A phenylalanine on a strand of nuclear transport factor 2 marked this binding site, together with a nearby leucine and isoleucine and several polar loops. The binder was a 66-residue helical minibinder. Every structure and binding outcome described here was predicted by computer, and none was measured.

Target: MDMLNPQFEEIGKEFVNHYFQCFNTGRNELAALYKDISMMSFENDQCRGTSQIIERLNKLPQTVVHKCLSLDIQPTPNNGILILVCGDIIIEENKPLKFCRTFHLCPLPSGGYFIFNDLFRFCIS

Starting binder: MTAEERIERIFRERPELKEMDDSLKNPDDRLIFRAFLRQMTDEERDRLIERYAANGGKNPMKLLSQ

In silico complex, binder last:
Amino acid sequence: MDMLNPQFEEIGKEFVNHYFQCFNTGRNELAALYKDISMMSFENDQCRGTSQIIERLNKLPQTVVHKCLSLDIQPTPNNGILILVCGDIIIEENKPLKFCRTFHLCPLPSGGYFIFNDLFRFCIS
Amino acid sequence: MTAEERIERIFRERPELKEMDDSLKNPDDRLIFRAFLRQMTDEERDRLIERYAANGGKNPMKLLSQ
């Protein structure tokens, strides 16, 4: 356990804005944010590595809008960042569903971050 | 109560919703449909049942936009 990132909050906010904007404008480009060691849980489905993760995200319809209503960001050991997003997900023209999503970001040697863990769940009312 | 226990209770109390769920062949549609059912009030679930019957018992996913 080496260091805590003093700019964790700003980096986390920028990451969340980027992630959900790409979800709408170029969902396949999100592949660049994951690695073979990354894992995503989508409800009860557990995906490992970039290929499985992107395949799972593409099972959602093309039109998906996220409204991030609350955002919690904390530093983790080794300059990591933990993010909790809660809000509304709007799939096609349907009524909003409540969701939560957690990201654990780990630093890259080249600078920047990748998603090490990603947890998504439709909220239980 | 877990998400699975909650959906089972919903289906037990309103078997018409289970009929809708069974009609969905795409597992991703079923996942989304069940998410909606868990977040609806009982009044919204009853209205969904009424709309499904009025639509000839078809296309439950399209009724979620109403």

Helix 3 of the binder made most of the starting interface. Its Leu31, Ile32, Ala35 and Phe36 covered the target's Phe122, Ile91 and Leu97, flanked by polar contacts from binder Asp28, Arg38 and Gln39. Each round made substitutions in the current lead, initially this design, and was judged against it.

Round 1 combined A35L and F36H, and the predicted effect was a reduction in binding. On helix 3, Leu35 kept the alanine's contacts with target Leu97 and Phe122 and also reached Ile124. His36 lay against target Asn94, Lys95 and Leu97, as the phenylalanine had. Binder Ala3 lost target Ile124, so the larger leucine may have displaced it, but neither substitution was isolated.

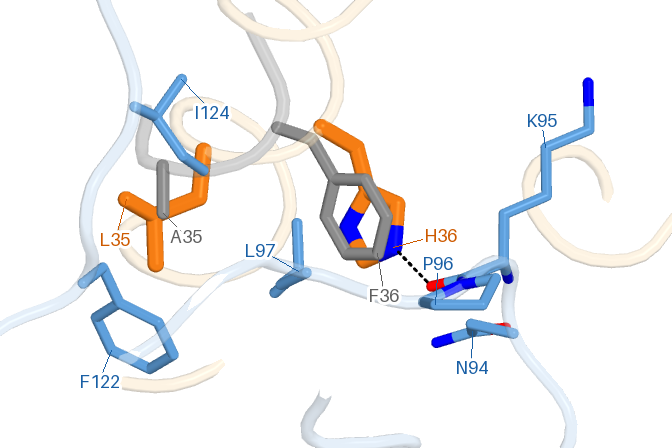
A35L and F36H beside target Asn94, Leu97, Phe122 and Ile124, with old side chains gray, new ones orange and target residues blue. In every panel, a dashed line is a polar contact in that particular model; the discussion ignores those that don't recur across predictions.

In round 2, L31H and F36L gave a severely compromised predicted affinity. Binder Leu31 had rested on target Glu43 and Phe122, and binder Phe36 on the stretch from target Asn94 to Leu97. The variant could not be placed reliably. Polar histidine may suit Phe122 poorly, though either substitution could have been responsible.

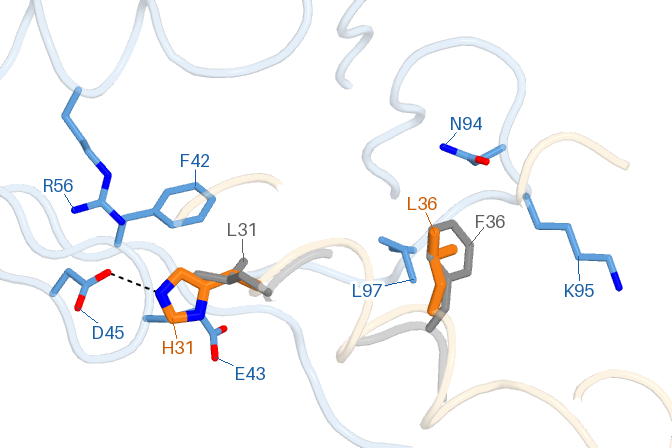
L31H and F36L with target Phe42, Glu43, Asn94, Lys95 and Leu97.

Round 3 brought Q39M, and the modelled hold became much looser. Gln39, on helix 3, had lain against target Leu97 and Lys98 and hydrogen-bonded to the backbone of Lys98 and Cys123. Methionine has similar length but no amide for those bonds, which may explain why no dependable binding arrangement emerged.

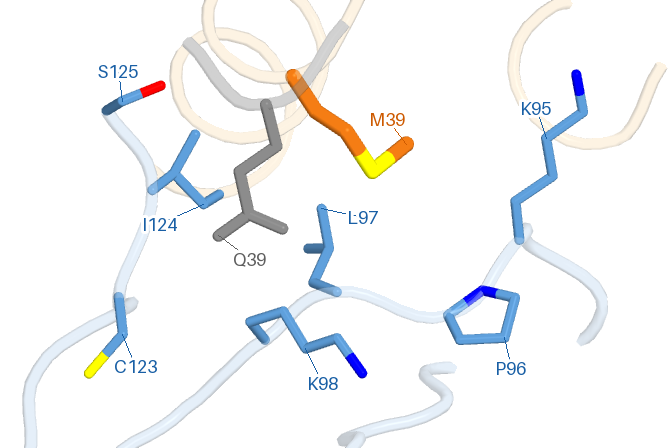
Q39M among target Leu97, Lys98 and Cys123.

With Q39W in round 4, the hold was expected to loosen sharply. Again the binder's position was uncertain. Tryptophan is bulky and cannot both donate and accept hydrogen bonds as glutamine does, so extra surface apparently could not replace the amide.

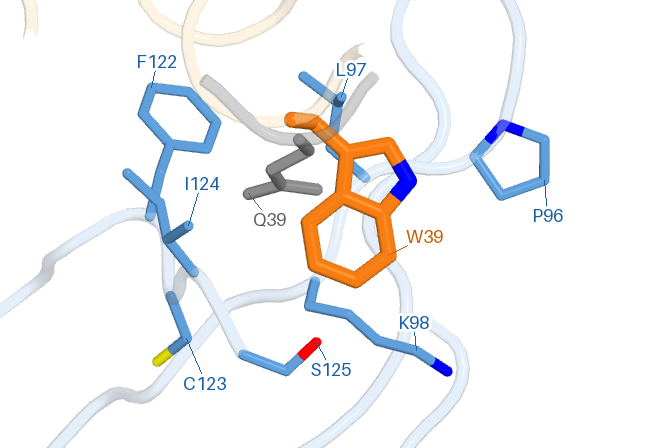
Q39W near target Leu97, Lys98, Phe122 and Cys123.

In round 5, R6L was predicted to be highly beneficial for binding. On helix 1, Arg6 had hydrogen-bonded to target Ser125, whereas leucine only grazed Ile124 and Ser125. Binder Glu4 lost its bond to target Asn44, but the binder's tail gained hydrogen bonds to the target backbone, from Leu64 to Lys95 and from Gln66 to Glu93 and Asn94. The leucine's own contacts did not explain so large a gain, and its effect may have been indirect. This variant became the current lead.

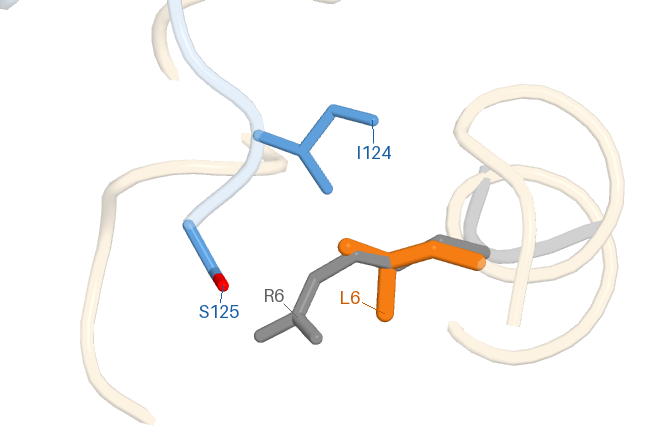
R6L next to target Ile124 and Ser125.

Round 6's F36V variant was computed to be much less able to bind. Valine kept the contact with target Leu97 but lost Asn94 and Lys95, and binder Arg38 lost its salt bridge to target Glu43. A short, β-branched residue probably covered this patch poorly and may have suited the helix less well.

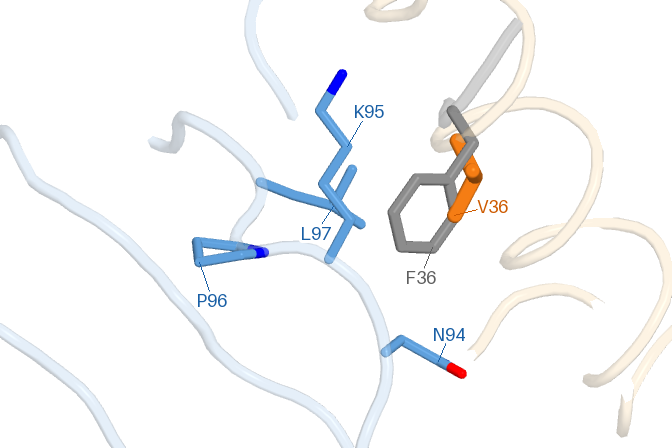
F36V facing target Asn94, Lys95, Pro96 and Leu97.

Round 7 paired L6V with A35L, and the predicted effect was a large reduction in binding. Binder Leu6 had only brushed the target, while Ala35 had sat against target Leu97 and Phe122. No reliable complex was obtained. Both variants containing A35L had now fared worse, suggesting limited room there, although each carried another substitution.

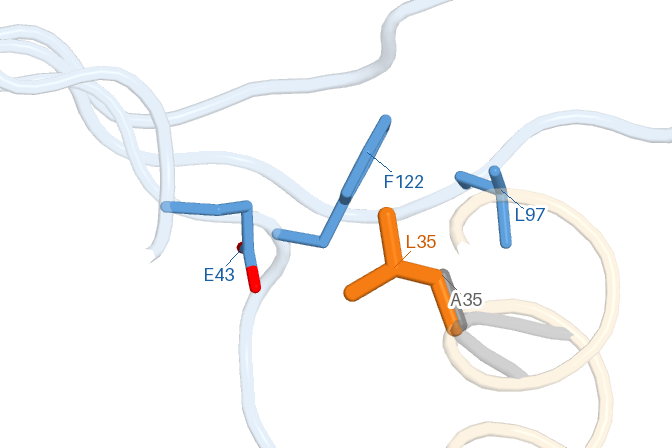
A35L with target Glu43, Leu97 and Phe122, the variant superimposed on the earlier design's pose.

Introduced in round 8, F36H and L64Q improved the predicted affinity. His36 kept target Leu97 but gave up the phenylalanine's contacts with Asn94 and Lys95. In the tail, Gln64 lost the leucine's backbone bond to target Lys95 and only skimmed Pro61 and Glu92. Binder Glu44 gained a salt bridge to target Lys95, binder Ile32 reached target Pro61, and binder Arg38 traded target Glu43 for the backbone of Ile124. Histidine may have offered a flat ring better suited to the polar loop nearby, though in round 1, alongside Leu35 and Arg6, it had been part of a loss. Both substitutions were carried forward.

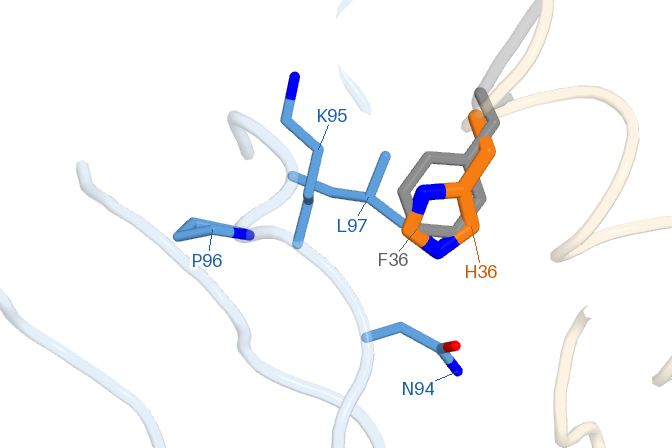
F36H alongside target Asn94, Lys95, Pro96 and Leu97.

Round 9 made the reversion Q64L, and the modelled hold was neither tighter nor looser. Where glutamine had made only glancing contact, leucine lay against target Asn94 and restored the backbone bond to Lys95, while binder Glu44 lost its salt bridge. The two arrangements seemed about equivalent, pointing to F36H as the source of the previous gain. The current lead kept Gln64.

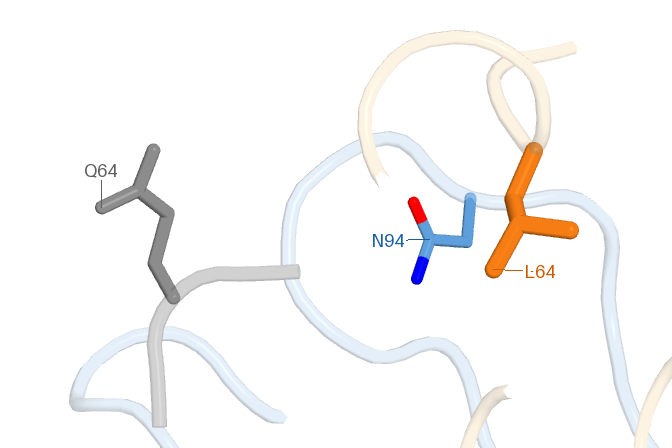
Q64L by target Asn94, the old binder superimposed on the new pose.

With L31F and S65D in round 10, the hold was expected to loosen greatly. Phe31 met the same target residues as leucine, namely Phe42, Glu43 and Phe122, but binder Asp28 lost its salt bridge to target Arg56. In the tail, Asp65 gave up the serine's contact with target Pro61 and scarcely reached Lys95. The larger ring may have nudged helix 3, but both substitutions could have contributed.

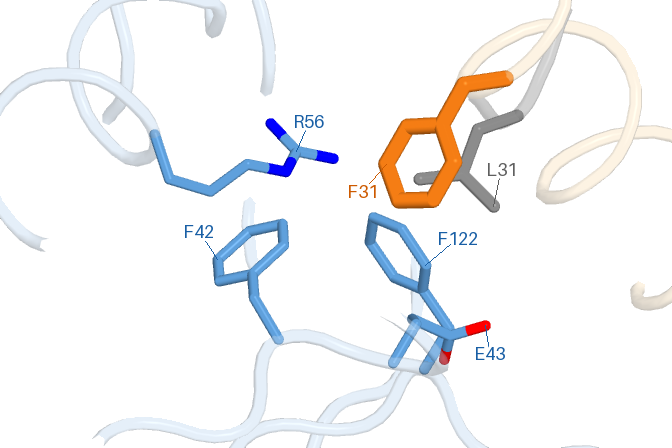
L31F amid target Phe42, Glu43, Arg56 and Phe122.

In round 11, Q39E and K62R were predicted to be highly detrimental. Binder Gln39 had bonded to the target backbone at Lys98 and Cys123, and Lys62 in the tail had made a backbone hydrogen bond to target Asn94. The variant had no trustworthy placement. Charged glutamate cannot donate a hydrogen bond, a likely cause given rounds 3 and 4, although K62R was not tested separately.

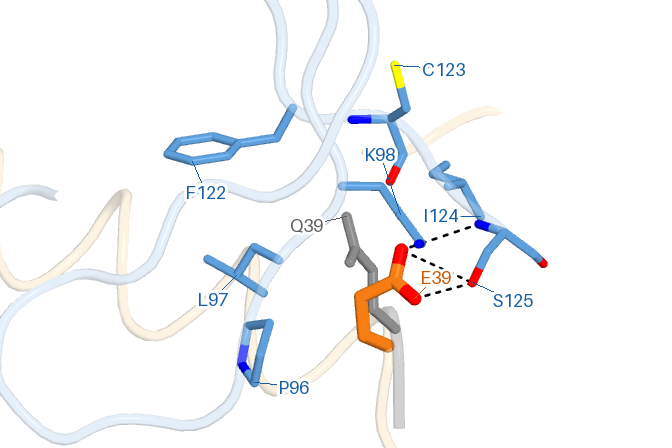
Q39E with target Leu97, Lys98, Cys123 and Ser125.

Round 12's S65D variant was computed to be less able to bind. Serine had rested on target Pro61, whereas aspartate found no lasting partner, and the tail lost its bonds to target Asn94 and Lys59. A charge probably sat poorly against the nonpolar proline ring. This loss was smaller than that of round 10, implying that L31F had added harm there.

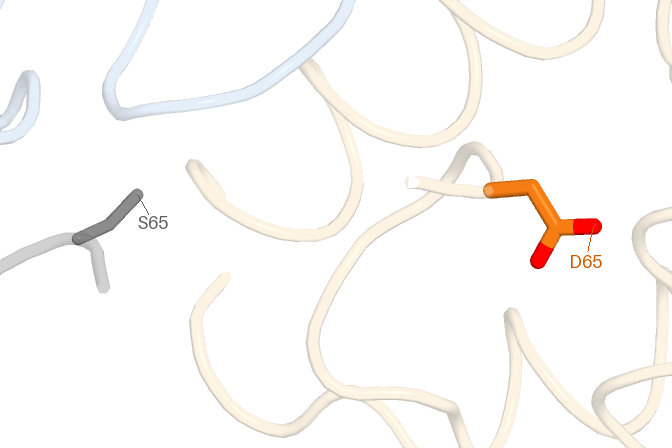
S65D, the old binder superimposed on the new pose, with no target residue near enough to draw.

The predicted effect of E44T in round 13 was a reduction in binding. Glu44, on helix 4, had formed a salt bridge with target Lys95, which the short, neutral threonine hardly reached. No other contact changed, so the lost charge pair was the likeliest cause.

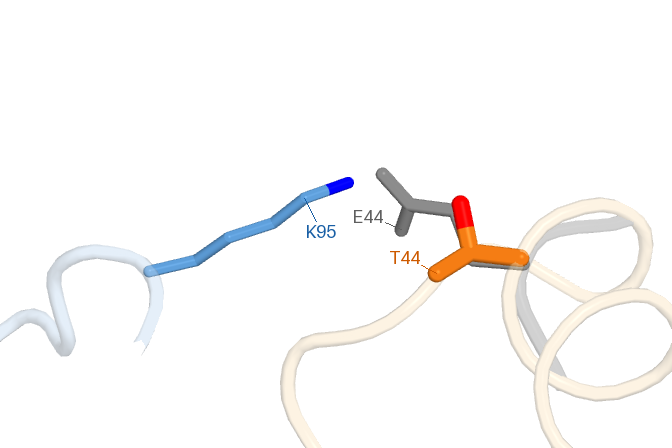
E44T opposite target Lys95.

In round 14, L31F and M61Y left the predicted affinity badly compromised. Tyr61 in the tail only grazed target Asn94, like the methionine before it. Phe31 kept the leucine's partners, but as in round 10, binder Asp28 lost target Arg56 and binder Arg38 lost its bond to target Ile124. The repeated pattern suggested that the ring disturbed the seating of helix 3.

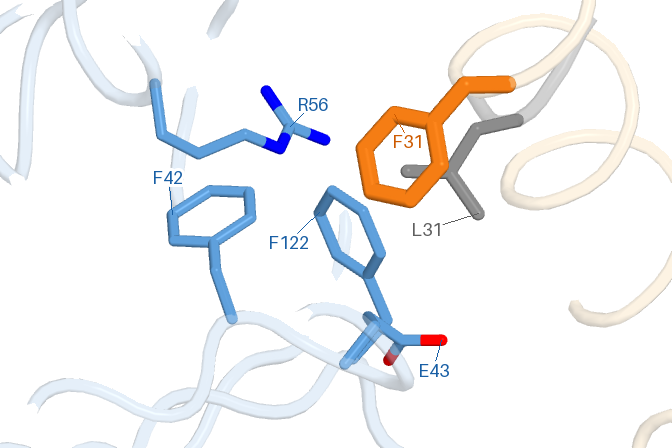
L31F and surrounding target Phe42, Glu43, Arg56 and Phe122.

Round 15 brought I32L and S65T, and the modelled hold was looser. On helix 3, Leu32 kept target Pro61 and Ile91 and added Phe122, while Thr65 stayed on target Pro61 as serine had. However, binder Leu31 lost target Phe42, and binder Ala35 lost target Leu97. The altered shapes may have unsettled neighbouring packing, with neither substitution clearly to blame.

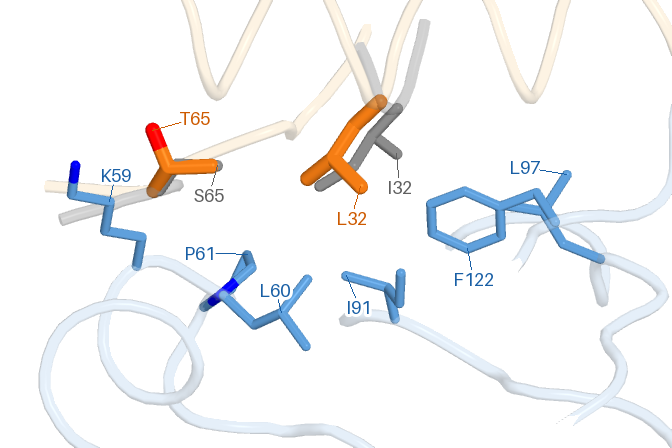
I32L and S65T near target Pro61, Ile91, Leu97 and Phe122.

With Q64W and S65E in round 16, the hold was expected to loosen. Trp64 settled against target Asn94, a fuller contact than glutamine had made, but Glu65 lost the serine's contact with target Pro61. The tail shed the same bonds as in round 12, consistent with an acidic residue fitting poorly at binder position 65.

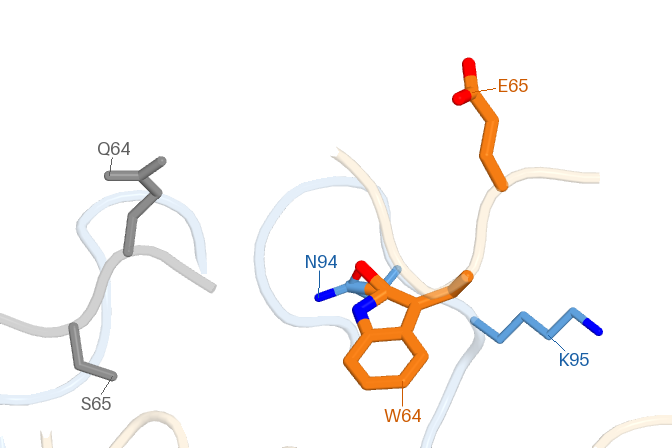
Q64W and S65E by target Asn94 and Lys95, the old binder superimposed on the new pose.

In round 17, A3M was predicted to be detrimental to binding. On helix 1, methionine kept the alanine's contact with target Ile124 and added Arg121. Binder Arg38 switched from the backbone of target Ile124 to Glu43, perhaps because the longer side chain crowded that corner.

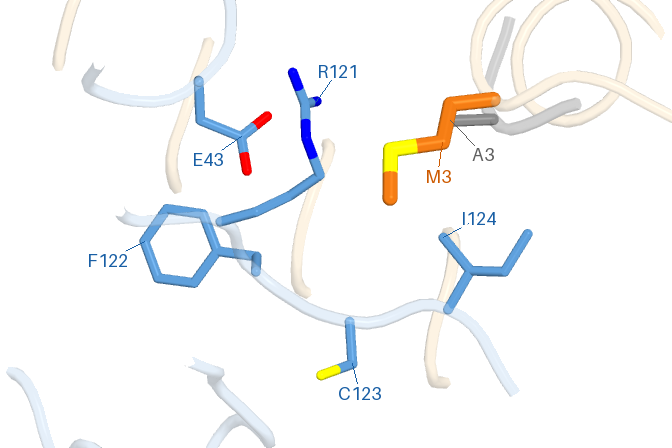
A3M beside target Glu43, Arg121 and Ile124.

The best design overall came from round 8. It carried R6L, F36H and L64Q, had a confidently modelled interface, and was predicted to bind far better than the start.

Final binder: MTAEELIERIFRERPELKEMDDSLKNPDDRLIFRAHLRQMTDEERDRLIERYAANGGKNPMKLQSQ

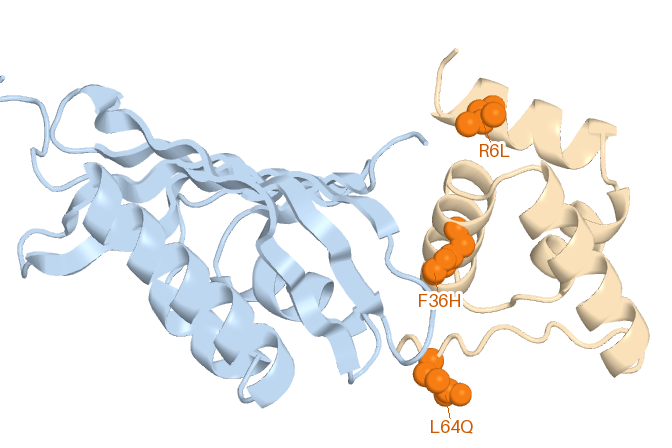
The whole final complex, target pale blue and binder pale orange, with side chains that differ from the start as orange spheres.

The predictions favored a binder whose helix 3 fitted closely over target Phe122, Leu97 and Ile91, using aliphatic Leu31 and Ile32, small Ala35 and a ring at position 36, preferably histidine. The clearest requirement was binder Gln39, whose amide bonded to the target backbone. Around this core, the favored binder had Asp28 facing target Arg56, Glu44 facing target Lys95, and small, neutral Ser65 against target Pro61. On helix 1, leucine was strongly preferred to arginine at position 6, and alanine did better than methionine at 3, while tail position 64 accepted leucine or glutamine. The predictions argued against replacing Gln39, placing valine at 36 or an acid at 65 and, less certainly, adding bulk at 31 or 35. Side chains that reached more of the target often did so as other contacts were lost.